# Design review: a minibinder against a DUF3455 domain-containing protein

Target, from an Alphaproteobacteria bacterium (possibly a single domain of the protein): MDTDKMKCLAAISVLMLCSLENAHATERDASLINSFQVLCTLVAPVFEKIEQKAMAMRLPVRRDIGQSKESGPFAHSKSWLVTLTTGPHELTAAEANGPHGYVKSCGISAPDANGESFKSEFVSVMKLGRPSSENISKDGIMRATEWKDAFGAGTSLQLVDATPKNKSGAMLFYIVREASKP

Starting 70-residue minibinder: MEELFRAIRSGGRRVRIILFNLIHFLFLMYTIYKTLFSESKTPEEKKRVEESFKKIINKAIKRYEKELKK

The predicted pose of the binder on its target:
Amino acid sequence: MDTDKMKCLAAISVLMLCSLENAHATERDASLINSFQVLCTLVAPVFEKIEQKAMAMRLPVRRDIGQSKESGPFAHSKSWLVTLTTGPHELTAAEANGPHGYVKSCGISAPDANGESFKSEFVSVMKLGRPSSENISKDGIMRATEWKDAFGAGTSLQLVDATPKNKSGAMLFYIVREASKP
Amino acid sequence: MEELFRAIRSGGRRVRIILFNLIHFLFLMYTIYKTLFSESKTPEEKKRVEESFKKIINKAIKRYEKELKK
């Protein structure tokens, strides 16, 4: 085996190691997105079911705004810490009633997410098509993407992420609007 | 809001994460408000709803400030 063939094998080995590193980053983003599905999207974001799952997973409570008729339209608002290999994330669930319907909502933060790769993985895992809208902030440092009616009428998936220039952070939201509760 | 994102970039990691989570909460509240209360009602009803949202937002801000001081 000559020296040129050994250099080829070394280059192939480095390429394979780089591919494994990229697979680990993709796997970590997928783990967060799967947690978003389990906690938010697969069960419609019913506050009581989110709370039951968070309790079963032993997630620490970060904020409990509570429920009170004295607090106006909000029925519930509560946040939990979700610790993954991607770092700390905050899960927030809220429900509200108003004259134009009832909203169930759930969101998860990803302060260390890589914006472009995370969005690409989010679209892939969630099997999303073309977004309904995509808007960039006035100073160009963040982007908001919406998939309206992603799981049927009245549903909305939203991603707010840092632009490529600022590359750190993503916020996920799932909003379901229903008719007003009696 | 853009001012908070600039502060996030300049702070330490712990402070950055706490402020990022506050902004995430604020976006969720704004989306709920827009979804349920975007069409105007009487001035009194609109004022009541805005006061209720301000109360919840202020309570949350105080809790994030307390977390920052730890």

The site consists mostly of β-strands. They present the target's hydrophobic Val160, Met171, Phe173 and Ile175, small residues such as Ala94 and Gly107, and polar Glu90, Ser109 and Gln158. Target loops add Phe74, His100, Asp112 and Asp139. The binder lays its second helix across the strands, with helix 1 near target Met142 and helix 3 near target Ile65.

All structures and outcomes here are computed predictions, not laboratory measurements. Each mutant is built on and compared with the baseline, the best design up to that point.

## 1. p.Leu36Tyr

The p.Leu36Tyr mutant underperforms badly in silico. Binder Leu36, late in helix 2, rests against the target segment from Ala96 to Val103, and with tyrosine the binder cannot be placed reliably. The larger ring may fit poorly against this glycine-rich stretch.

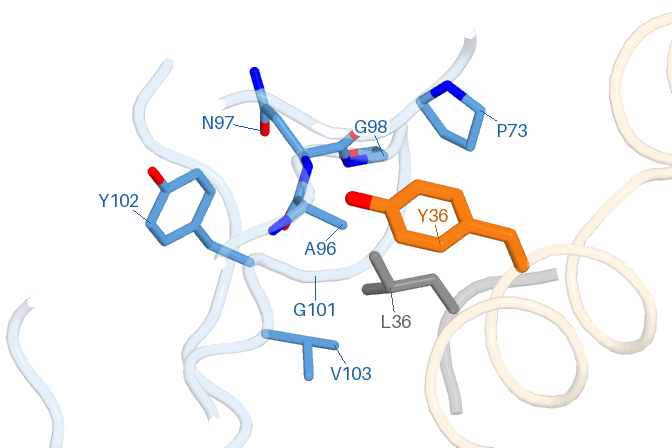
Close-up of p.Leu36Tyr, with the old side chain gray, the new one orange and target residues blue, including Ala96, Gly101 and Val103. Only one of the repeated predictions is pictured each time, with dashes for its possible hydrogen bonds; the discussion ignores those that don't recur across predictions.

## 2. p.Ile32Val

The p.Ile32Val mutation is predicted to impair binding severely. Ile32, in binder helix 2, touches target Phe74 and Ser105, while the valine mutant has no dependable pose. Valine is only a methyl group smaller, which suggests that isoleucine's full reach matters.

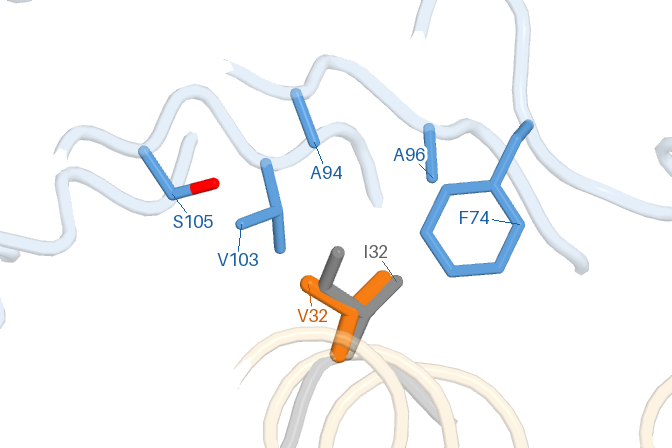
The p.Ile32Val mutation beside target Phe74, Ala94 and Ser105.

## 3. p.Glu39Asp

With p.Glu39Asp the prediction is essentially level, so the baseline stays. Binder Glu39, at the end of helix 2, leans on target His100, which the shorter aspartate only grazes. Contacts from binder Phe27 to target Met142 and binder Lys59 to target Ile65 also lapse, apparently at little cost.

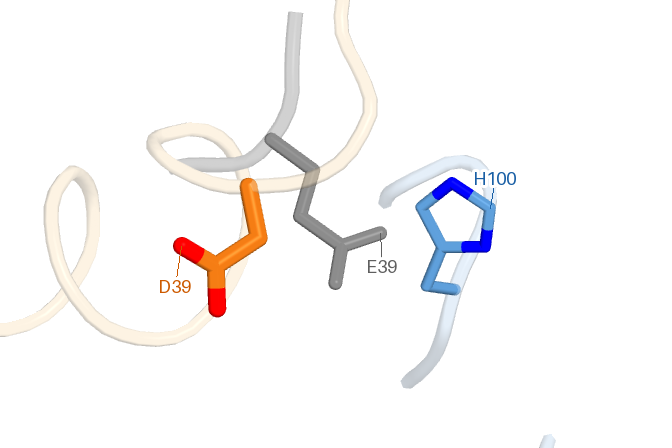
The p.Glu39Asp mutation next to target His100.

## 4. p.Ile17Phe + p.Tyr64Arg

The pair p.Ile17Phe + p.Tyr64Arg comes out far behind in the prediction. In the baseline, Ile17 of helix 2 meets target Pro111, and Tyr64 of helix 3 hydrogen-bonds to target Arg63 and Glu90. The mutant's placement is uncertain. Phenylalanine could crowd the proline, or the new arginine could be repelled by target Arg63, but the effects cannot be separated.

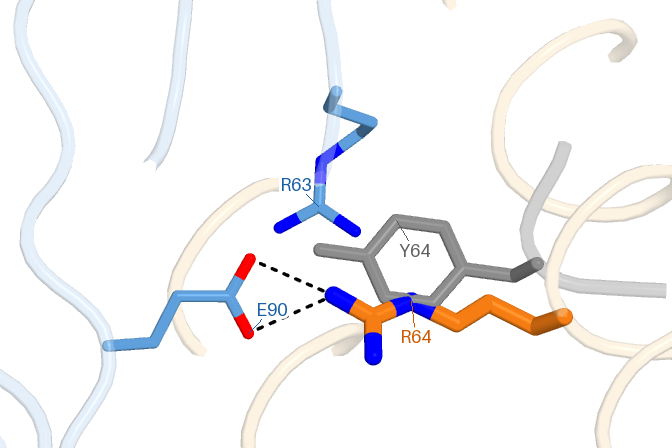
The p.Tyr64Arg mutation with target Arg63 and Glu90.

## 5. p.His24Met

The p.His24Met mutant outperforms the start in silico and becomes the baseline. Binder His24, midway along helix 2, lies against target Gly107, Ile108, Ser109, Met171 and Phe173, and hydrogen-bonds to the backbone of target Ile108 and Leu172. Methionine gives up those bonds but keeps the packing. A flexible, nonpolar chain may compensate by being easier to bury.

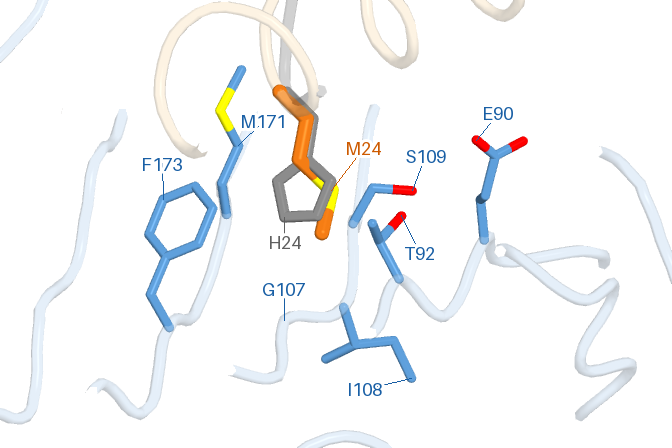
The p.His24Met mutation among target Gly107, Ile108, Ser109, Met171 and Phe173.

## 6. p.Thr31Asn + p.Leu36Tyr

Together, p.Thr31Asn + p.Leu36Tyr are predicted to destabilize the complex greatly. In helix 2, Asn31 keeps threonine's contact with target Ile175 and adds a hydrogen bond to target Gln158. Binder Tyr36 bonds to the target backbone around Ala96 to Gly101 but loses leucine's contact with target Val103. The first mutant makes tyrosine the likelier liability, although this pair alone cannot settle that.

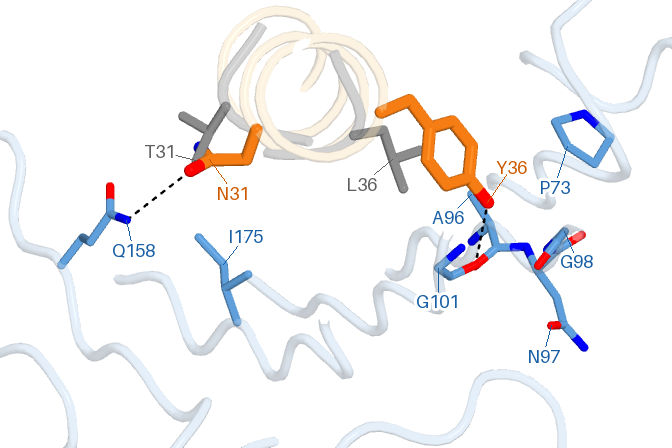
The p.Thr31Asn + p.Leu36Tyr mutations with target Ala96, Gly98, Gln158 and Ile175.

## 7. p.Arg6Trp + p.Phe53Met

The p.Arg6Trp + p.Phe53Met mutant underperforms by a wide margin in silico. Arg6 of helix 1 forms a salt bridge with target Asp139, whereas tryptophan finds no lasting partner. Phe53 of helix 3 sits against target Ala75 and Ala96, whereas methionine merely brushes target Phe74. Binder Ile56 and Lys59 also leave target Ile65. The lost charge pair, a looser helix 3 or both could be responsible.

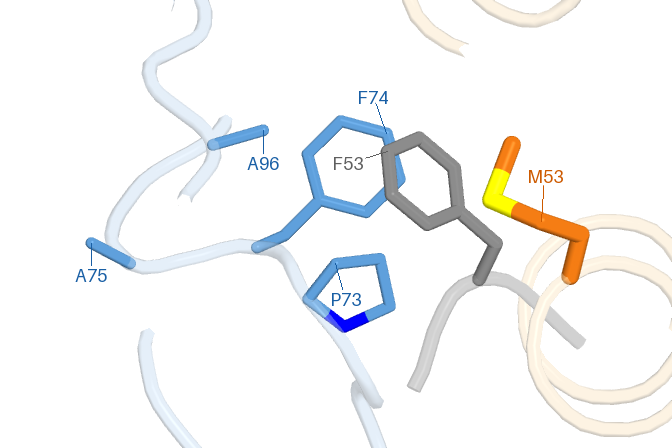
The p.Phe53Met mutation near target Pro73, Phe74, Ala75 and Ala96.

## 8. p.Leu36Tyr

Alone on the Met24 baseline, p.Leu36Tyr comes out far behind in the prediction. Leucine's contacts with target Ala96, Gly101 and Val103 give way to a poorly defined complex. Tyrosine is therefore enough to cause a large setback without the Asn31 of mutant 6.

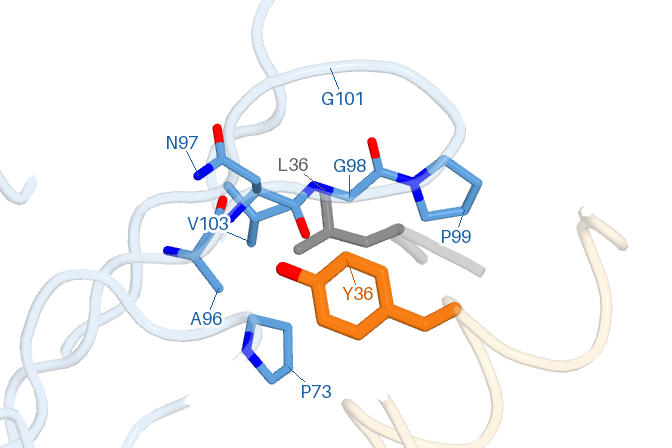
The p.Leu36Tyr mutation beside target Ala96, Pro99, Gly101 and Val103.

## 9. p.Asn21Phe

The p.Asn21Phe mutation is predicted to impair binding sharply. Asn21 of helix 2 touches target Glu90 and hydrogen-bonds to target Ser109, and no convincing arrangement emerges once it is replaced. Phenylalanine cannot make that bond and probably pushes a bulky nonpolar ring against the carboxylate.

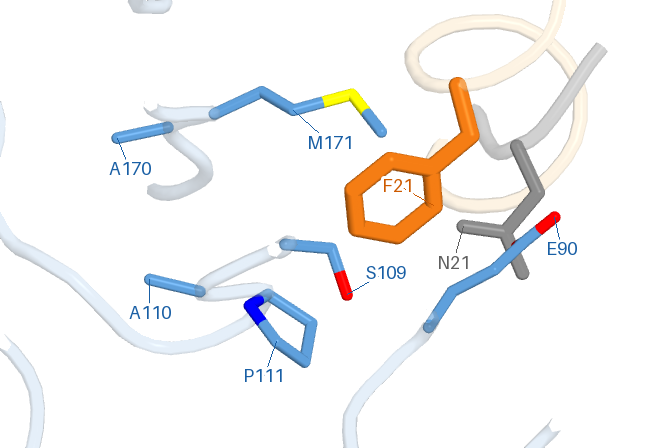
The p.Asn21Phe mutation with target Glu90, Ser109 and Pro111.

## 10. p.Phe5Ala + p.Ala60Arg

In silico, p.Phe5Ala + p.Ala60Arg underperforms heavily. Phe5 of helix 1 covers target Ile141, Met142 and Met171, while Ala60 of helix 3 only just reaches target Ile65. The mutant has no trustworthy pose. Uncovering the hydrophobic patch and forcing a long, charged chain into alanine's space are both plausible causes.

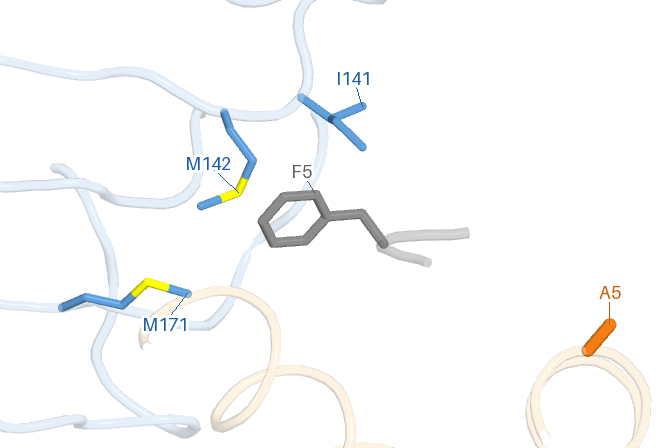
The p.Phe5Ala mutation, overlaid on the earlier design's pose, with target Ile141, Met142 and Met171.

## 11. p.Glu45Val + p.Arg48Trp

The helix 3 pair p.Glu45Val + p.Arg48Trp comes out behind in the prediction. Binder Glu45 touches target Pro99 and hydrogen-bonds to target His100, and valine does neither. Binder Trp48 settles against target Gly72 and Pro73, where arginine makes scant contact, and the backbones of binder Leu36 and Ser40 gain hydrogen bonds to target His100. These gains may not repay the loss of glutamate's contacts, though neither mutation is tested alone.

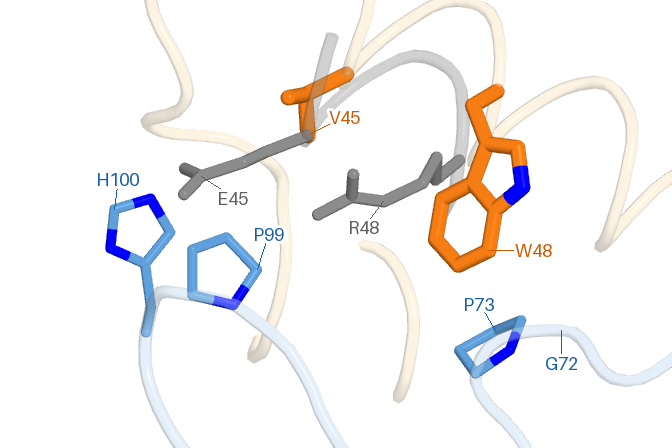
The p.Glu45Val + p.Arg48Trp mutations with target Gly72, Pro73, Pro99 and His100.

## 12. p.Leu28Ala

The p.Leu28Ala mutation is predicted to destabilize the complex severely. Leu28, in the middle of helix 2, reaches target Thr92, Ala94, Phe173 and Ile175. With alanine the binder has no well-defined position, probably because a methyl group leaves a hollow at the center of the interface.

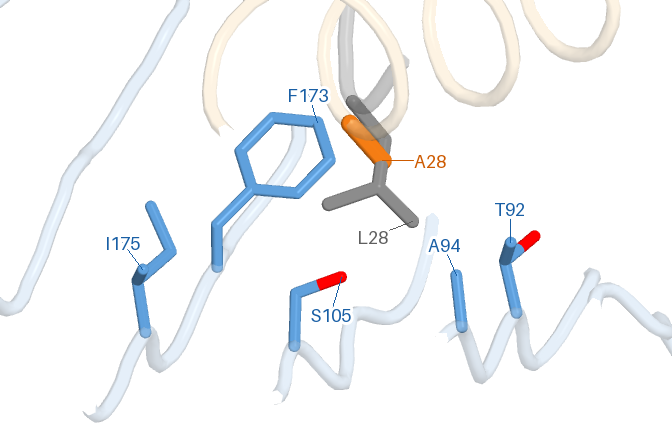
The p.Leu28Ala mutation over target Thr92, Ala94, Phe173 and Ile175.

## 13. p.Met24His + p.Thr31Asn

The p.Met24His + p.Thr31Asn mutant comes out far ahead in the prediction and becomes the baseline. Binder His24 recovers its hydrogen bonds to the backbone of target Ile108 and Leu172. Binder Asn31 still touches target Ile175 and also bonds to target Gln158, presumably because its amide reaches farther than threonine's hydroxyl. Binder Phe25 gains target Thr92 and binder Leu28 gains target Ser105 and Cys106, while binder Leu36 loses target Ala96 and Gly101.

Restoring histidine leaves Asn31 as the only difference from the start, so the gain over the start belongs to asparagine. Whether Met24 would do as well beside it is unknown, since that pairing appears only with Tyr36.

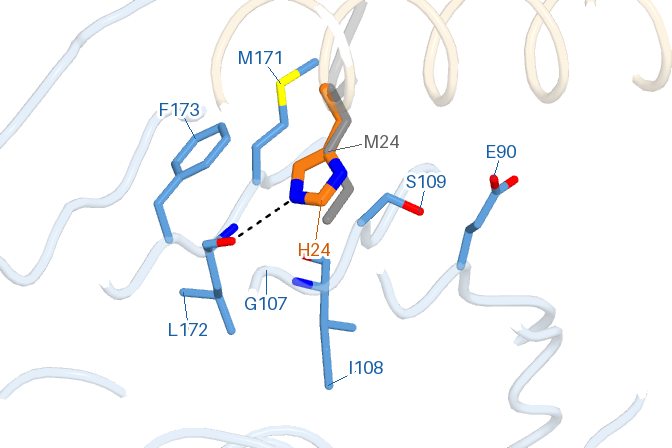
The p.Met24His mutation among target Ile108, Met171, Leu172 and Phe173.

## 14. p.Leu36Tyr

On the Asn31 baseline, p.Leu36Tyr is predicted to impair binding greatly. Leucine now lies against target Pro73 and Val103, and tyrosine again leaves the docking uncertain. The penalty persists across baselines, which points to a local mismatch.

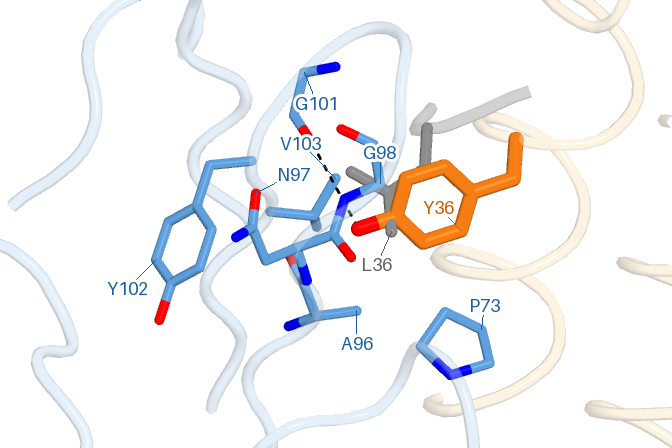
The p.Leu36Tyr mutation near target Pro73, Gly98 and Val103.

## 15. p.Leu4Phe + p.Leu36Tyr

The combination p.Leu4Phe + p.Leu36Tyr falls far behind in the prediction. Position 4, in helix 1, makes no consistent target contact with either side chain. Binder Tyr36 hydrogen-bonds to the backbone of target Ala96, Asn97 and Gly98 but gives up target Pro73 and Val103.

Binder Tyr33 and Glu39 gain contacts, while binder Phe27, Met29 and Thr35 lose target Met142, Phe74 and Arg177, respectively. Accommodating the ring may disturb packing along helix 2.

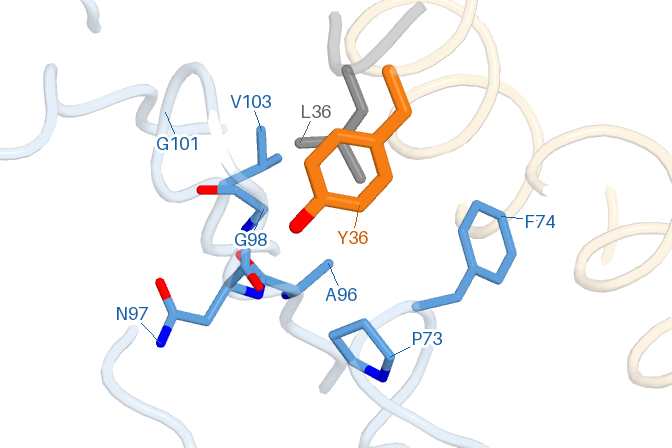
The p.Leu36Tyr mutation with target Phe74, Ala96, Asn97 and Gly98.

## 16. p.Met29Asn

The p.Met29Asn mutant roughly ties the baseline in silico and is not carried forward. Met29 of helix 2 contacts target Phe74 and Ala94, whereas asparagine hydrogen-bonds to target Ser77. Binder Leu28 picks up target Ala94, binder Leu36 gains target Gly98, and binder Ile56 shifts from target Ile65 to Gln67. The new bond and the repacking seem to offset what is lost.

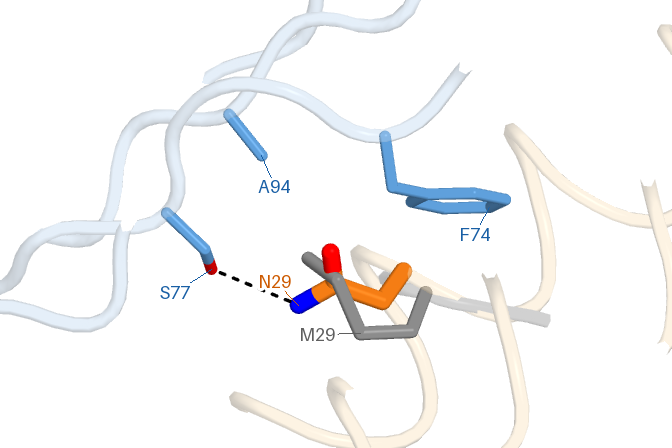
The p.Met29Asn mutation beside target Phe74, Ser77 and Ala94.

## The resulting design

Mutant 13 is the best design overall. It differs from the start only by p.Thr31Asn and far outperforms it in silico, with a confidently predicted interface.

Final sequence: MEELFRAIRSGGRRVRIILFNLIHFLFLMYNIYKTLFSESKTPEEKKRVEESFKKIINKAIKRYEKELKK

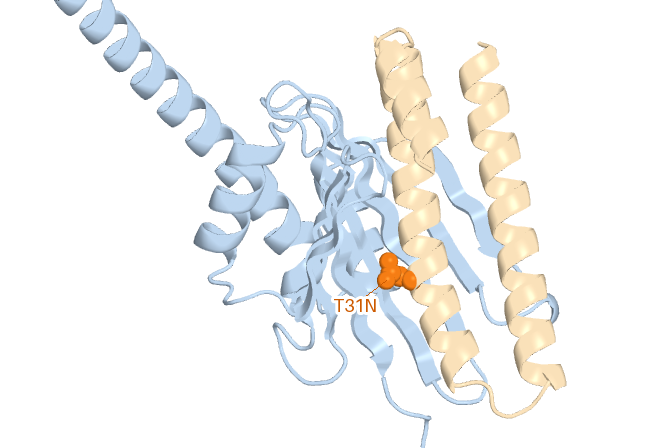
The whole final complex, with the target pale blue, the binder pale orange and the p.Thr31Asn side chain as orange spheres.

## What the target wants from a binder

The predictions favor a helix laid across the target's strands, with hydrophobic side chains of closely matched size. Binder Leu28 and Ile32 appear to need their full length, and Phe20 and Phe27, though never varied, cover the area around target Met171. Position 24 accepts histidine or methionine, with methionine ahead beside Thr31.

Polar side chains are favored where the target offers a partner: binder Asn21 for target Glu90 and Ser109, and especially binder Asn31 for target Gln158. Binder positions 29 and 39 tolerate asparagine and aspartate, respectively. Keeping binder Phe5, Arg6, Ile17, Glu45, Phe53 and Tyr64 is prudent, although the evidence comes only from paired mutations.

The predictions disfavor shrinking binder positions 28 and 32, placing phenylalanine at 21, and placing tyrosine at 36, which falls far behind in every background tried, even when it makes new hydrogen bonds. The favored kind of hydrogen bond is one that, like that of Asn31, leaves the central packing in place.